# Residue swaps in a minibinder against a PUA-like domain protein

The target was the rRNA small subunit methyltransferase F RNA-binding PUA-like domain-containing protein from Candidatus Woesearchaeota archaeon.

Target sequence: MSGLRNLKVLKSKEVKEIKQLIEKQFGAVVEGNLVFFLNTKENKIFISNQDIGLINFNDFNVNSIGLYLGELYNNEFRPSVEGAQLIAKTATKNILEVSREEALQYLQGKDIEKQTELQGFIILKCGSDIIGSTRKKEGKLLNFFPKQRRLPESVA

Starting minibinder: DEEDADFYQDVEDEDGREFVVYVKDDKLSVRPADSDEPILTIDNASYDKDTRTLTVNGETLKLDDVDGEVVGALFFVADGEPYPLEFIANN

Co-folded model of the target and the binder:
Amino acid sequence: MSGLRNLKVLKSKEVKEIKQLIEKQFGAVVEGNLVFFLNTKENKIFISNQDIGLINFNDFNVNSIGLYLGELYNNEFRPSVEGAQLIAKTATKNILEVSREEALQYLQGKDIEKQTELQGFIILKCGSDIIGSTRKKEGKLLNFFPKQRRLPESVA
Amino acid sequence: DEEDADFYQDVEDEDGREFVVYVKDDKLSVRPADSDEPILTIDNASYDKDTRTLTVNGETLKLDDVDGEVVGALFFVADGEPYPLEFIANN
Repeated sequence: MSGLRNLKVLKSKEVKEIKQLIEKQFGAVVEGNLVFFLNTKENKIFISNQDIGLINFNDFNVNSIGLYLGELYNNEFRPSVEGAQLIAKTATKNILEVSREEALQYLQGKDIEKQTELQGFIILKCGSDIIGSTRKKEGKLLNFFPKQRRLPESVA
Repeated sequence: DEEDADFYQDVEDEDGREFVVYVKDDKLSVRPADSDEPILTIDNASYDKDTRTLTVNGETLKLDDVDGEVVGALFFVADGEPYPLEFIANN
């Protein structure tokens, strides 16, 4: 079969492995009767509370497959913005508070110059708001905020 | 065999298990290839022969895009396991 398959429905063992990564990294529990999907080209994980559904392999955007949770990367899980918000509800570690100025820079697509002892993927919090996720590299917190959602720099 | 079905396709899951998916009387049924009994029946399903469009619970999949190509899947959960059944385009 040589067609372009963009999506895989994950079986219970694969779902357990992803949940174990999330628990190990953030001390968090993803609750619910959920079906997990993998975008095979981008290693992106989506979740849905539907147990029956129809999937279009040629146009990912027309599928009603639920919430984008995050991306698998080298045996680690990088939460999306919405995934970070979900995970943060029960997370017990790897949450980092940032200032309002740091949060604005992140939302504008910039890396944050900030020191931390935390390792691996980190969920960023500003007050009660979960901003997204990051990873430390060369003394900076990397920007993973989606390009199409970024705040403009030139508009005050 | 499901005579008078609006839609009929032999399908395999990703482990090579063979099933039949058919649509008749506004119901989609899934049965193992070697059984006369459906393991799943969905009341909110239809197939439009004119547009070659399968509808399941309000979601649509058009089956006449590229002949012979896999265009989508029905997934369902049975016995705690998800089953993706892939559909091939037809002309």

All structures and outcomes below were predicted by a structural model, and none was verified by measurement.

## Step 1: p.Gly72Ala

Binder Gly72, in strand 8, only grazed target Ile55, Asn56 and Phe57. Alanine was disfavored by the calculation, so the starting design remained the parent sequence. The variant had no reliable placement on the target. Both flanking binder residues had hydrogen bonded to the target's backbone, so even a methyl group may have disturbed that pairing.

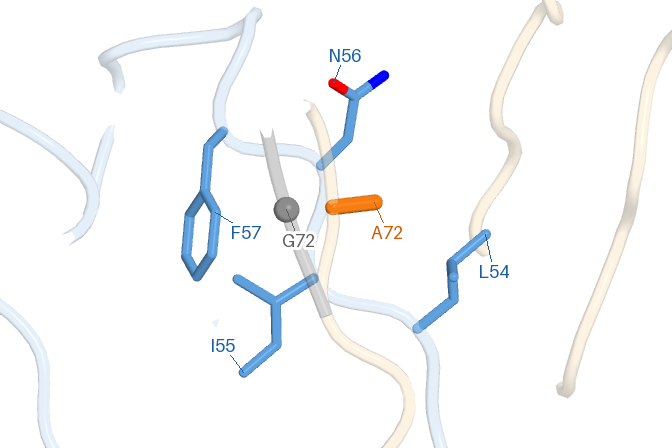
The p.Gly72Ala swap, with the old residue in gray, the new in orange, and target Leu54, Ile55, Asn56 and Phe57 in blue. The close-ups each come from a single predicted structure, whose polar contacts are dashed; the discussion ignores those that don't recur across predictions.

## Step 2: p.Val71Leu/p.Leu74Val

In binder strand 8, Val71 paired its backbone with target Phe57, and Leu74 rested against target Leu54. By the model, the double swap was far less likely to bind, and it was dropped. No convincing complex emerged. Both positions stayed hydrophobic, which suggested a problem of shape, though neither swap could be blamed individually.

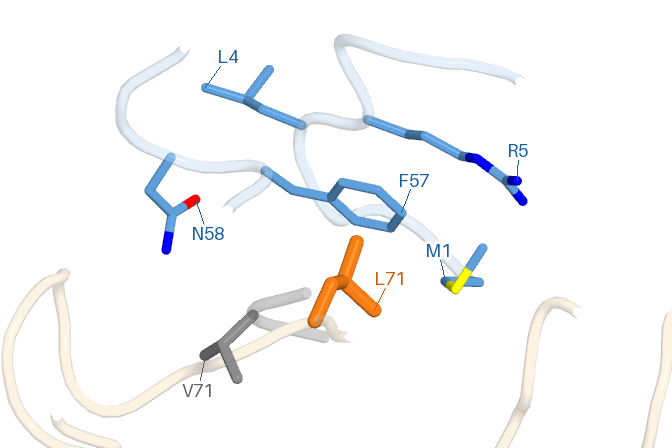
The p.Val71Leu swap, overlaid on the parent pose, with target Met1, Leu4, Arg5, Phe57 and Asn58.

## Step 3: p.Ile42Tyr/p.Glu69Lys

Binder Ile42, in strand 4, lay against target Ile52, while Glu69, in a binder loop, had no consistent partner. The calculation favored the pair, and both swaps entered the parent sequence.

Tyr42 kept the contact with target Ile52, and Lys69 hydrogen bonded to target Asn58. Binder Val56 now reached Ile52 too, while binder Glu86 lost its salt bridge to target Arg5. Fuller burial of Ile52 or the new polar contact could have explained the gain, but the swaps were not tested separately.

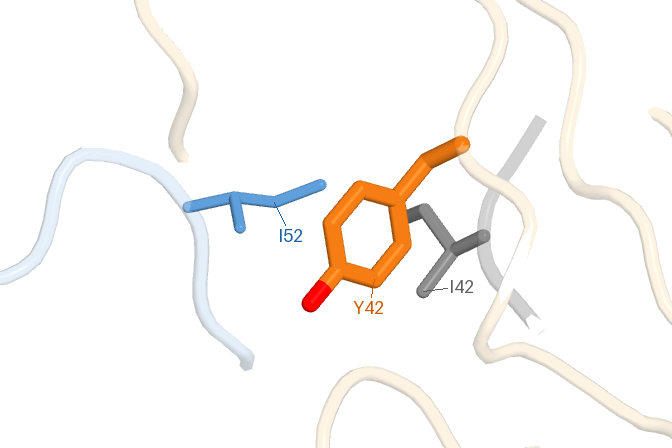
The p.Ile42Tyr swap beside target Ile52.

## Step 4: p.Gly72Lys

In the updated parent sequence, Gly72 of binder strand 8 brushed target Ile55 and Phe57. Lysine was strongly disfavored by the calculation, and glycine stayed. The model could not settle on a bound arrangement, perhaps because a long, charged side chain found no room beside the paired backbones.

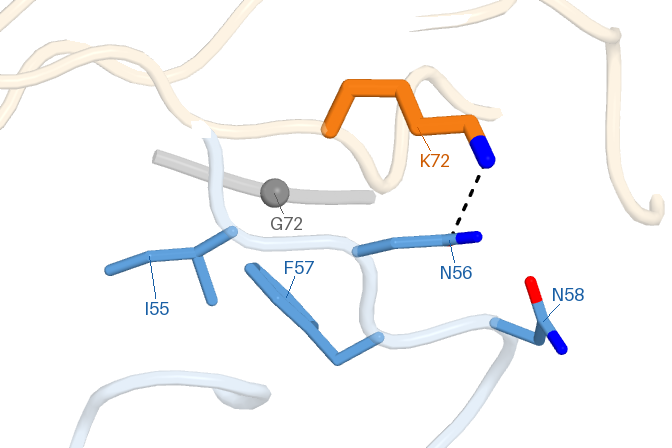
The p.Gly72Lys swap with target Ile55, Asn56, Phe57 and Asn58.

## Step 5: p.Val77Arg

Binder Val77, in strand 8, sat against target Asp51 and shared a backbone hydrogen bond with it. The model rated the arginine variant much less likely to bind, and it was discarded. It gave no trustworthy pose. Arginine near aspartate might suggest a salt bridge, but a compact, strand-favoring valine probably supported the backbone pairing better.

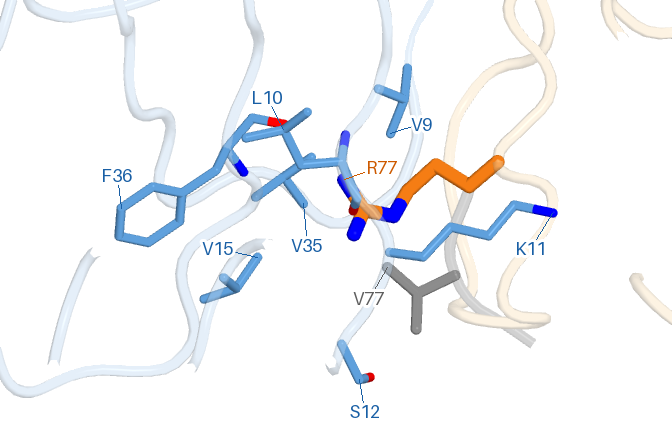
The p.Val77Arg swap, overlaid on the parent pose, with target Val9, Leu10, Lys11, Ser12, Val15, Val35 and Phe36.

## Step 6: p.Glu14Asp

Glu14, in a binder loop, leaned on target Lys8. Aspartate was favored by the calculation and joined the parent sequence. Asp14 formed a salt bridge with target Lys11. The charge was unchanged, so the likely benefit was geometric: a side chain shorter by one methylene held its carboxylate where that lysine could meet it.

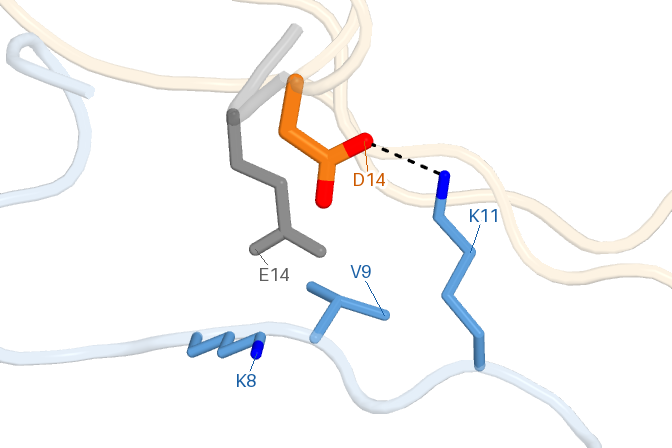
The p.Glu14Asp swap with target Lys8, Val9 and Lys11.

## Step 7: p.Asp14Ile/p.Leu54Gly

Binder loop residue Asp14 held the salt bridge to target Lys11, and binder Leu54, in strand 6, touched the target's own Leu54. This combination was far less likely to bind, by the model, and was not kept. No dependable complex was predicted. Isoleucine removed the charge, while glycine removed a hydrophobic contact and may have loosened the sheet. Either or both could have caused the drop.

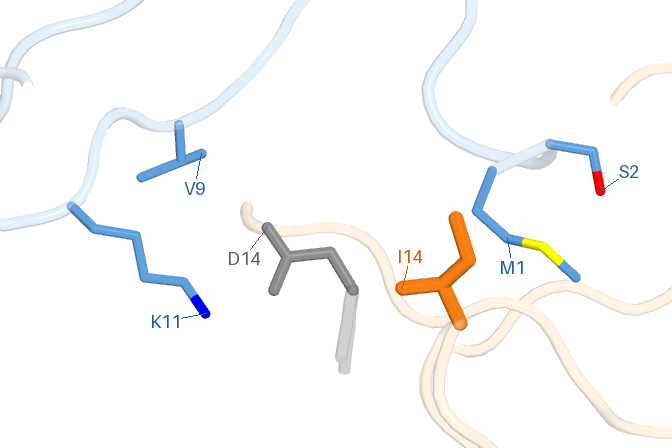
The p.Asp14Ile swap, overlaid on the parent pose, with target Met1, Ser2, Val9 and Lys11.

## Step 8: p.Glu59Gly/p.Phe87Met

Binder Glu59, in strand 7, and Phe87, in strand 9, each made only glancing contact with target Leu54. The calculation heavily disfavored the pair, leaving the parent sequence unchanged. The variant's position on the target was uncertain. Such faint contacts did not explain so large a loss, and damage to the binder's own fold was one possibility.

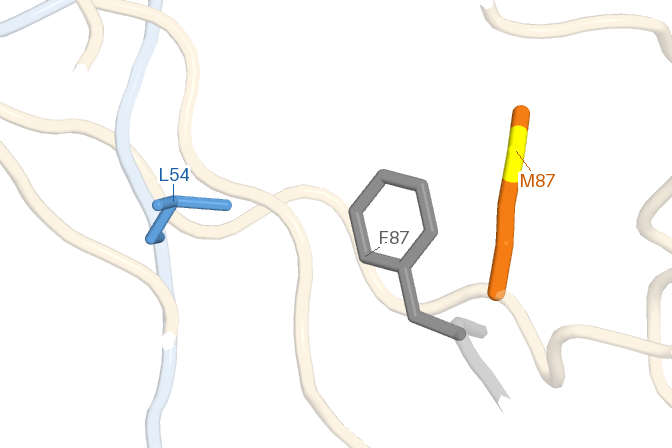
The p.Phe87Met swap, overlaid on the parent pose, with target Leu54.

## Step 9: p.Gly72Ile

Binder Gly72 still skimmed target Ile55 and Phe57 from strand 8. Isoleucine made binding much less likely, by the model, and was rejected. Again there was no credible pose. Small, charged and bulky hydrophobic replacements had all lost, the larger ones by more, which pointed to tight space or a backbone shape best suited to glycine.

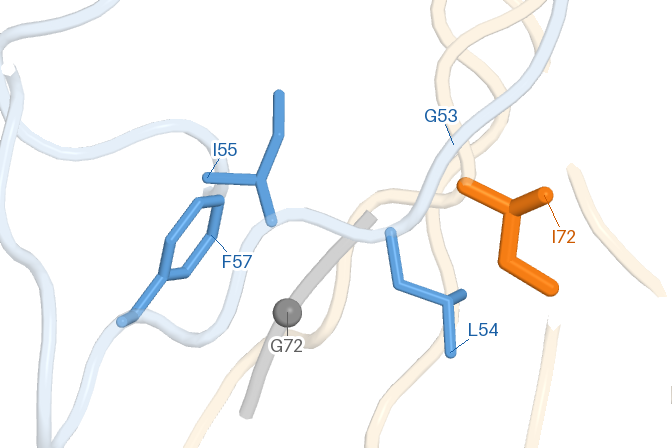
The p.Gly72Ile swap, overlaid on the parent pose, with target Gly53, Leu54, Ile55 and Phe57.

## Step 10: p.Pro84Met

Binder Pro84, in strand 9, rested on target Val9. The methionine variant was more likely to bind, by the model, and became the parent sequence.

Met84 reached across target Leu7, Lys8, Val9 and Phe37. Binder Phe75 also picked up target Gln50, and binder Pro82 picked up Val9. The long, flexible side chain probably covered a largely hydrophobic patch beyond proline's reach. Removing a proline may also have eased the strand's geometry.

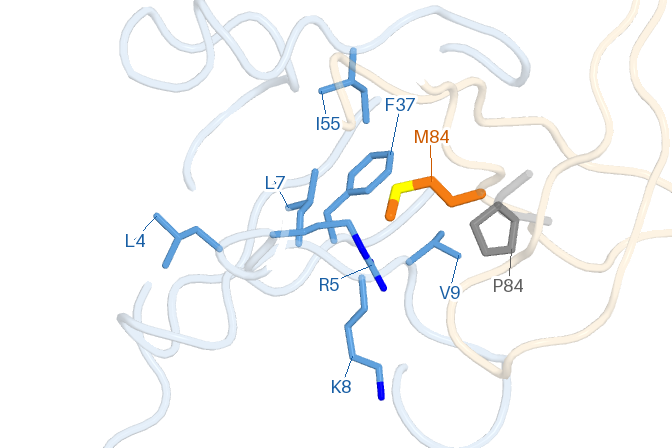
The p.Pro84Met swap with target Leu4, Arg5, Leu7, Lys8, Val9, Phe37 and Ile55.

## Step 11: p.Phe76Arg

Binder Phe76, in strand 8, pressed against target Ile52. Arginine was sharply disfavored by the calculation, so phenylalanine was retained. The model found no reliable way to seat the variant. Binder Tyr42 and Val56 also gathered around Ile52, and putting a charge into that hydrophobic cluster was probably costly.

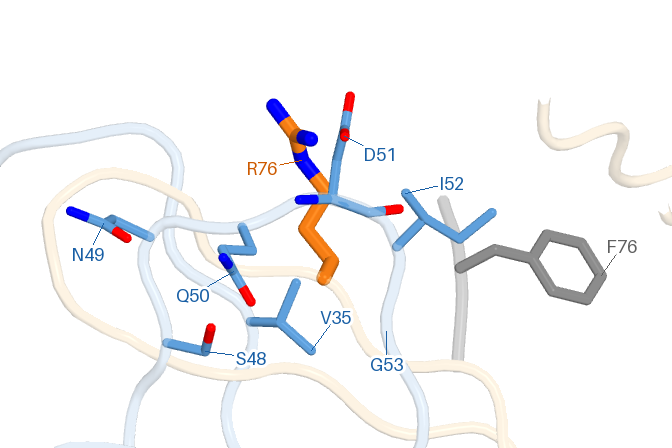
The p.Phe76Arg swap, overlaid on the parent pose, with target Val35 and Ser48 through Gly53.

## Step 12: p.Glu86Asn

In this parent sequence, Glu86 of binder strand 9 lay against target Arg5 and once again formed a salt bridge with it. The calculation was essentially indifferent to the swap, which was not adopted. Asn86 only brushed target Leu4 and Phe57. The salt bridge apparently contributed little, consistent with its disappearance during the favored step 3.

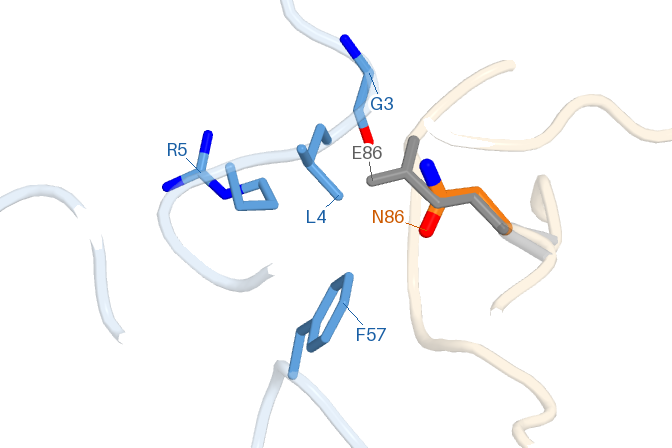
The p.Glu86Asn swap with target Gly3, Leu4, Arg5 and Phe57.

## Step 13: p.Glu2Asp

Glu2, in the binder's N-terminal loop, had no lasting contact with the target. Binding was about as likely as before, by the model, and the parent sequence stood. Asp2 found no partner either, so shortening this acidic side chain presumably had little to act on.

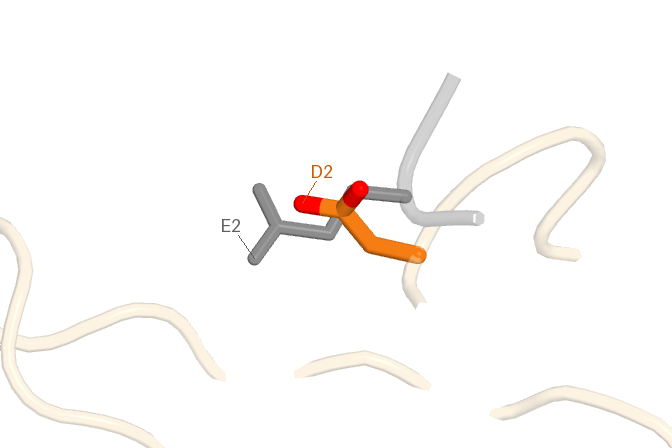
The p.Glu2Asp swap, with no target residue near enough to draw.

## Step 14: p.Ile88Val

Binder Ile88, in strand 9, made no persistent target contact. Valine was neither favored nor disfavored by the calculation, and isoleucine remained. Val88 likewise stayed off the interface, and as another beta-branched hydrophobic residue it probably served the strand equally well.

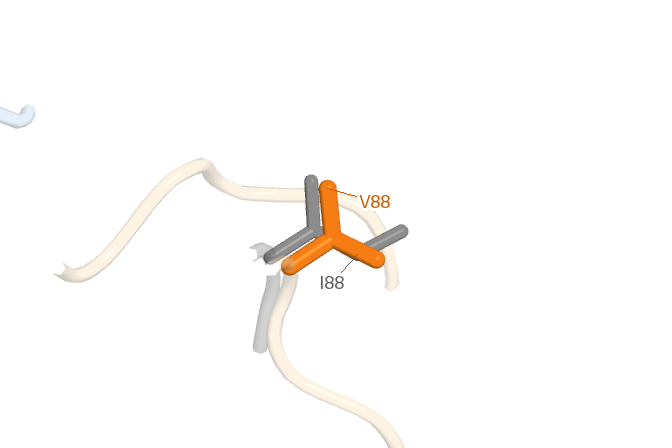
The p.Ile88Val swap, with no target residue within drawing range.

## Step 15: p.Phe75Tyr

Binder Phe75, in strand 8, nestled among target Val35, Phe37, Gln50, Ile52, Gly53 and Ile55, and paired its backbone with Gly53. The model judged tyrosine about equally likely to bind, and it was not carried forward.

Tyr75 kept the backbone bond and most of the packing, adding a hydrogen bond to target Ser48 but losing Val35 and Gln50. The polar gain may have roughly offset the lost packing.

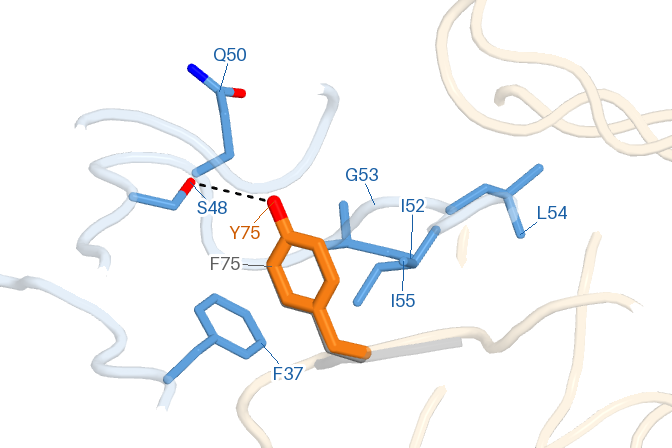
The p.Phe75Tyr swap with target Phe37, Ser48, Gln50 and Ile52 through Ile55.

## Step 16: p.Phe75Val

The ring of binder Phe75 occupied that same pocket, lined in part by target Val35, Phe37, Ile52 and Ile55. The calculation disfavored valine, and phenylalanine stayed.

Val75 preserved the backbone bond to target Gly53, but its packing shrank to Phe37 and Ile55, and binder Val77 no longer rested against target Asp51. Taken with the tyrosine result, this suggested that the pocket needed the bulk of an aromatic ring.

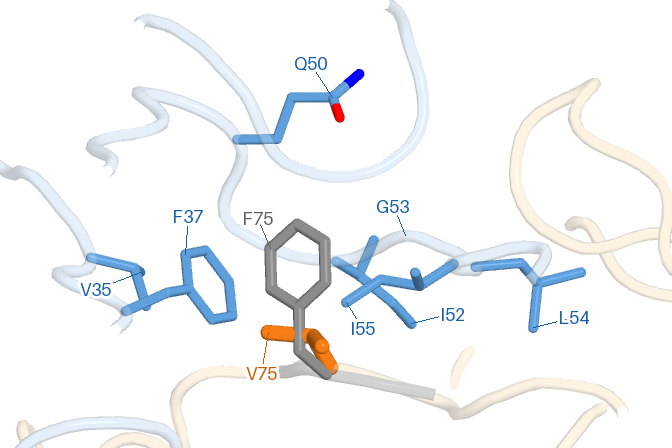
The p.Phe75Val swap with target Val35, Phe37, Gln50 and Ile52 through Ile55.

## Step 17: p.Asp15Tyr

Binder loop residue Asp15 had formed a salt bridge with target Lys11 at the start, but now scarcely reached it. Tyrosine left the modelled likelihood of binding about level and was not taken up. Tyr15 lay against target Lys8 and Lys11 and hydrogen bonded to the backbone of Val9. The contacts did not explain why these additions brought no benefit.

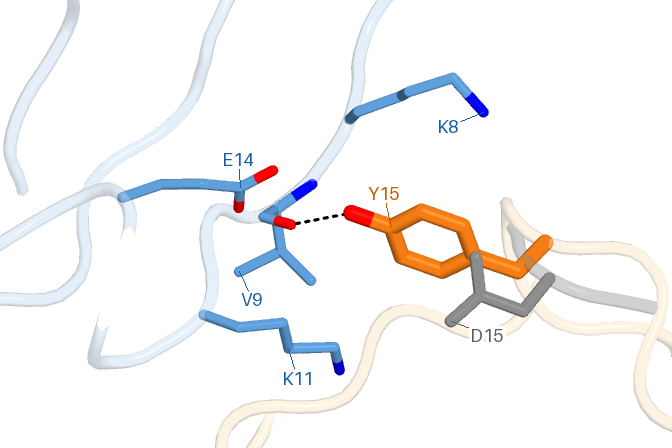
The p.Asp15Tyr swap with target Lys8, Val9, Lys11 and Glu14.

## Step 18: p.Leu61Ile

Binder Leu61, in strand 7, touched target Asn56. The calculation showed no clear preference, so leucine was kept.

Ile61 contacted target Leu54 as well as Asn56. Binder Glu59 and Phe87 gained packing against target Leu54, and binder Thr60 gained a backbone hydrogen bond to Asn56. However, Glu59 lost its hydrogen bond to that leucine's backbone, and binder Phe75 lost target Gln50. These shifts plausibly cancelled out.

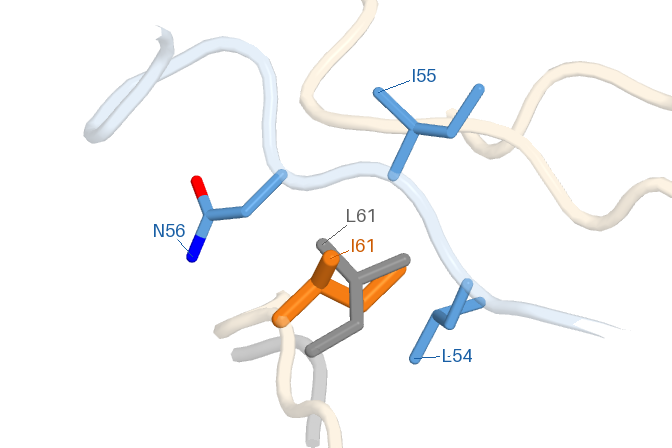
The p.Leu61Ile swap with target Leu54, Ile55 and Asn56.

## The final design

The best design overall came from step 10 and carried p.Glu14Asp/p.Ile42Tyr/p.Glu69Lys/p.Pro84Met. By the model, it was far more likely to bind than the starting design, and its interface was predicted with confidence.

Final sequence: DEEDADFYQDVEDDDGREFVVYVKDDKLSVRPADSDEPILTYDNASYDKDTRTLTVNGETLKLDDVDGKVVGALFFVADGEPYMLEFIANN

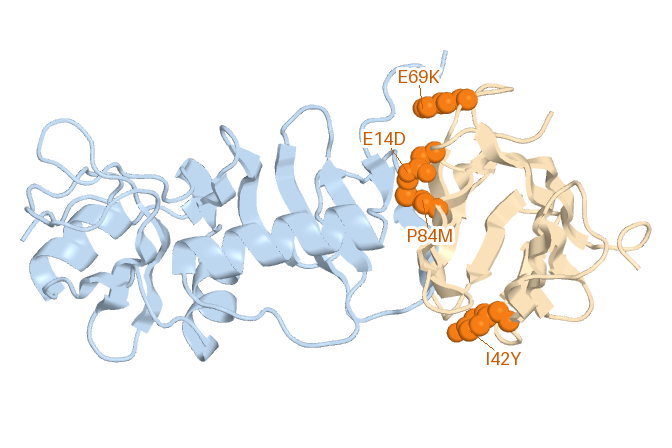
The whole final complex, with the target in pale blue, the binder in pale orange, and side chains that differ from the start as orange spheres.

## What this target wanted from a binder

The predictions favored a binder strand paired with the target's backbone, with binder Val71, Ala73, Phe75 and Val77 bonded to target Phe57, Ile55, Gly53 and Asp51, respectively. Along that strand they preferred glycine at 72, an aromatic ring at 75, and the existing hydrophobic residues over arginine at 76 and 77.

Around it, the favored designs covered target Ile52 and Leu54 with hydrophobic or aromatic side chains at binder positions 42, 54, 56, 74 and 76, and extended a methionine from 84 toward target Leu7, Val9 and Phe37. At the rim, a short acidic residue at binder 14 suited target Lys11. Binder Lys69, which reached target Asn58, was supported only jointly with Tyr42.

The calculation argued against enlarging binder Gly72, shrinking Phe75 or placing arginine at 76 or 77. It also disfavored the paired swaps at 71 and 74, and both pairs that put glycine into a strand. The swaps tried at binder positions 2, 15, 61, 86 and 88 made little difference, even where they added contacts, so the predictions put the strand pairing and its hydrophobic surroundings first.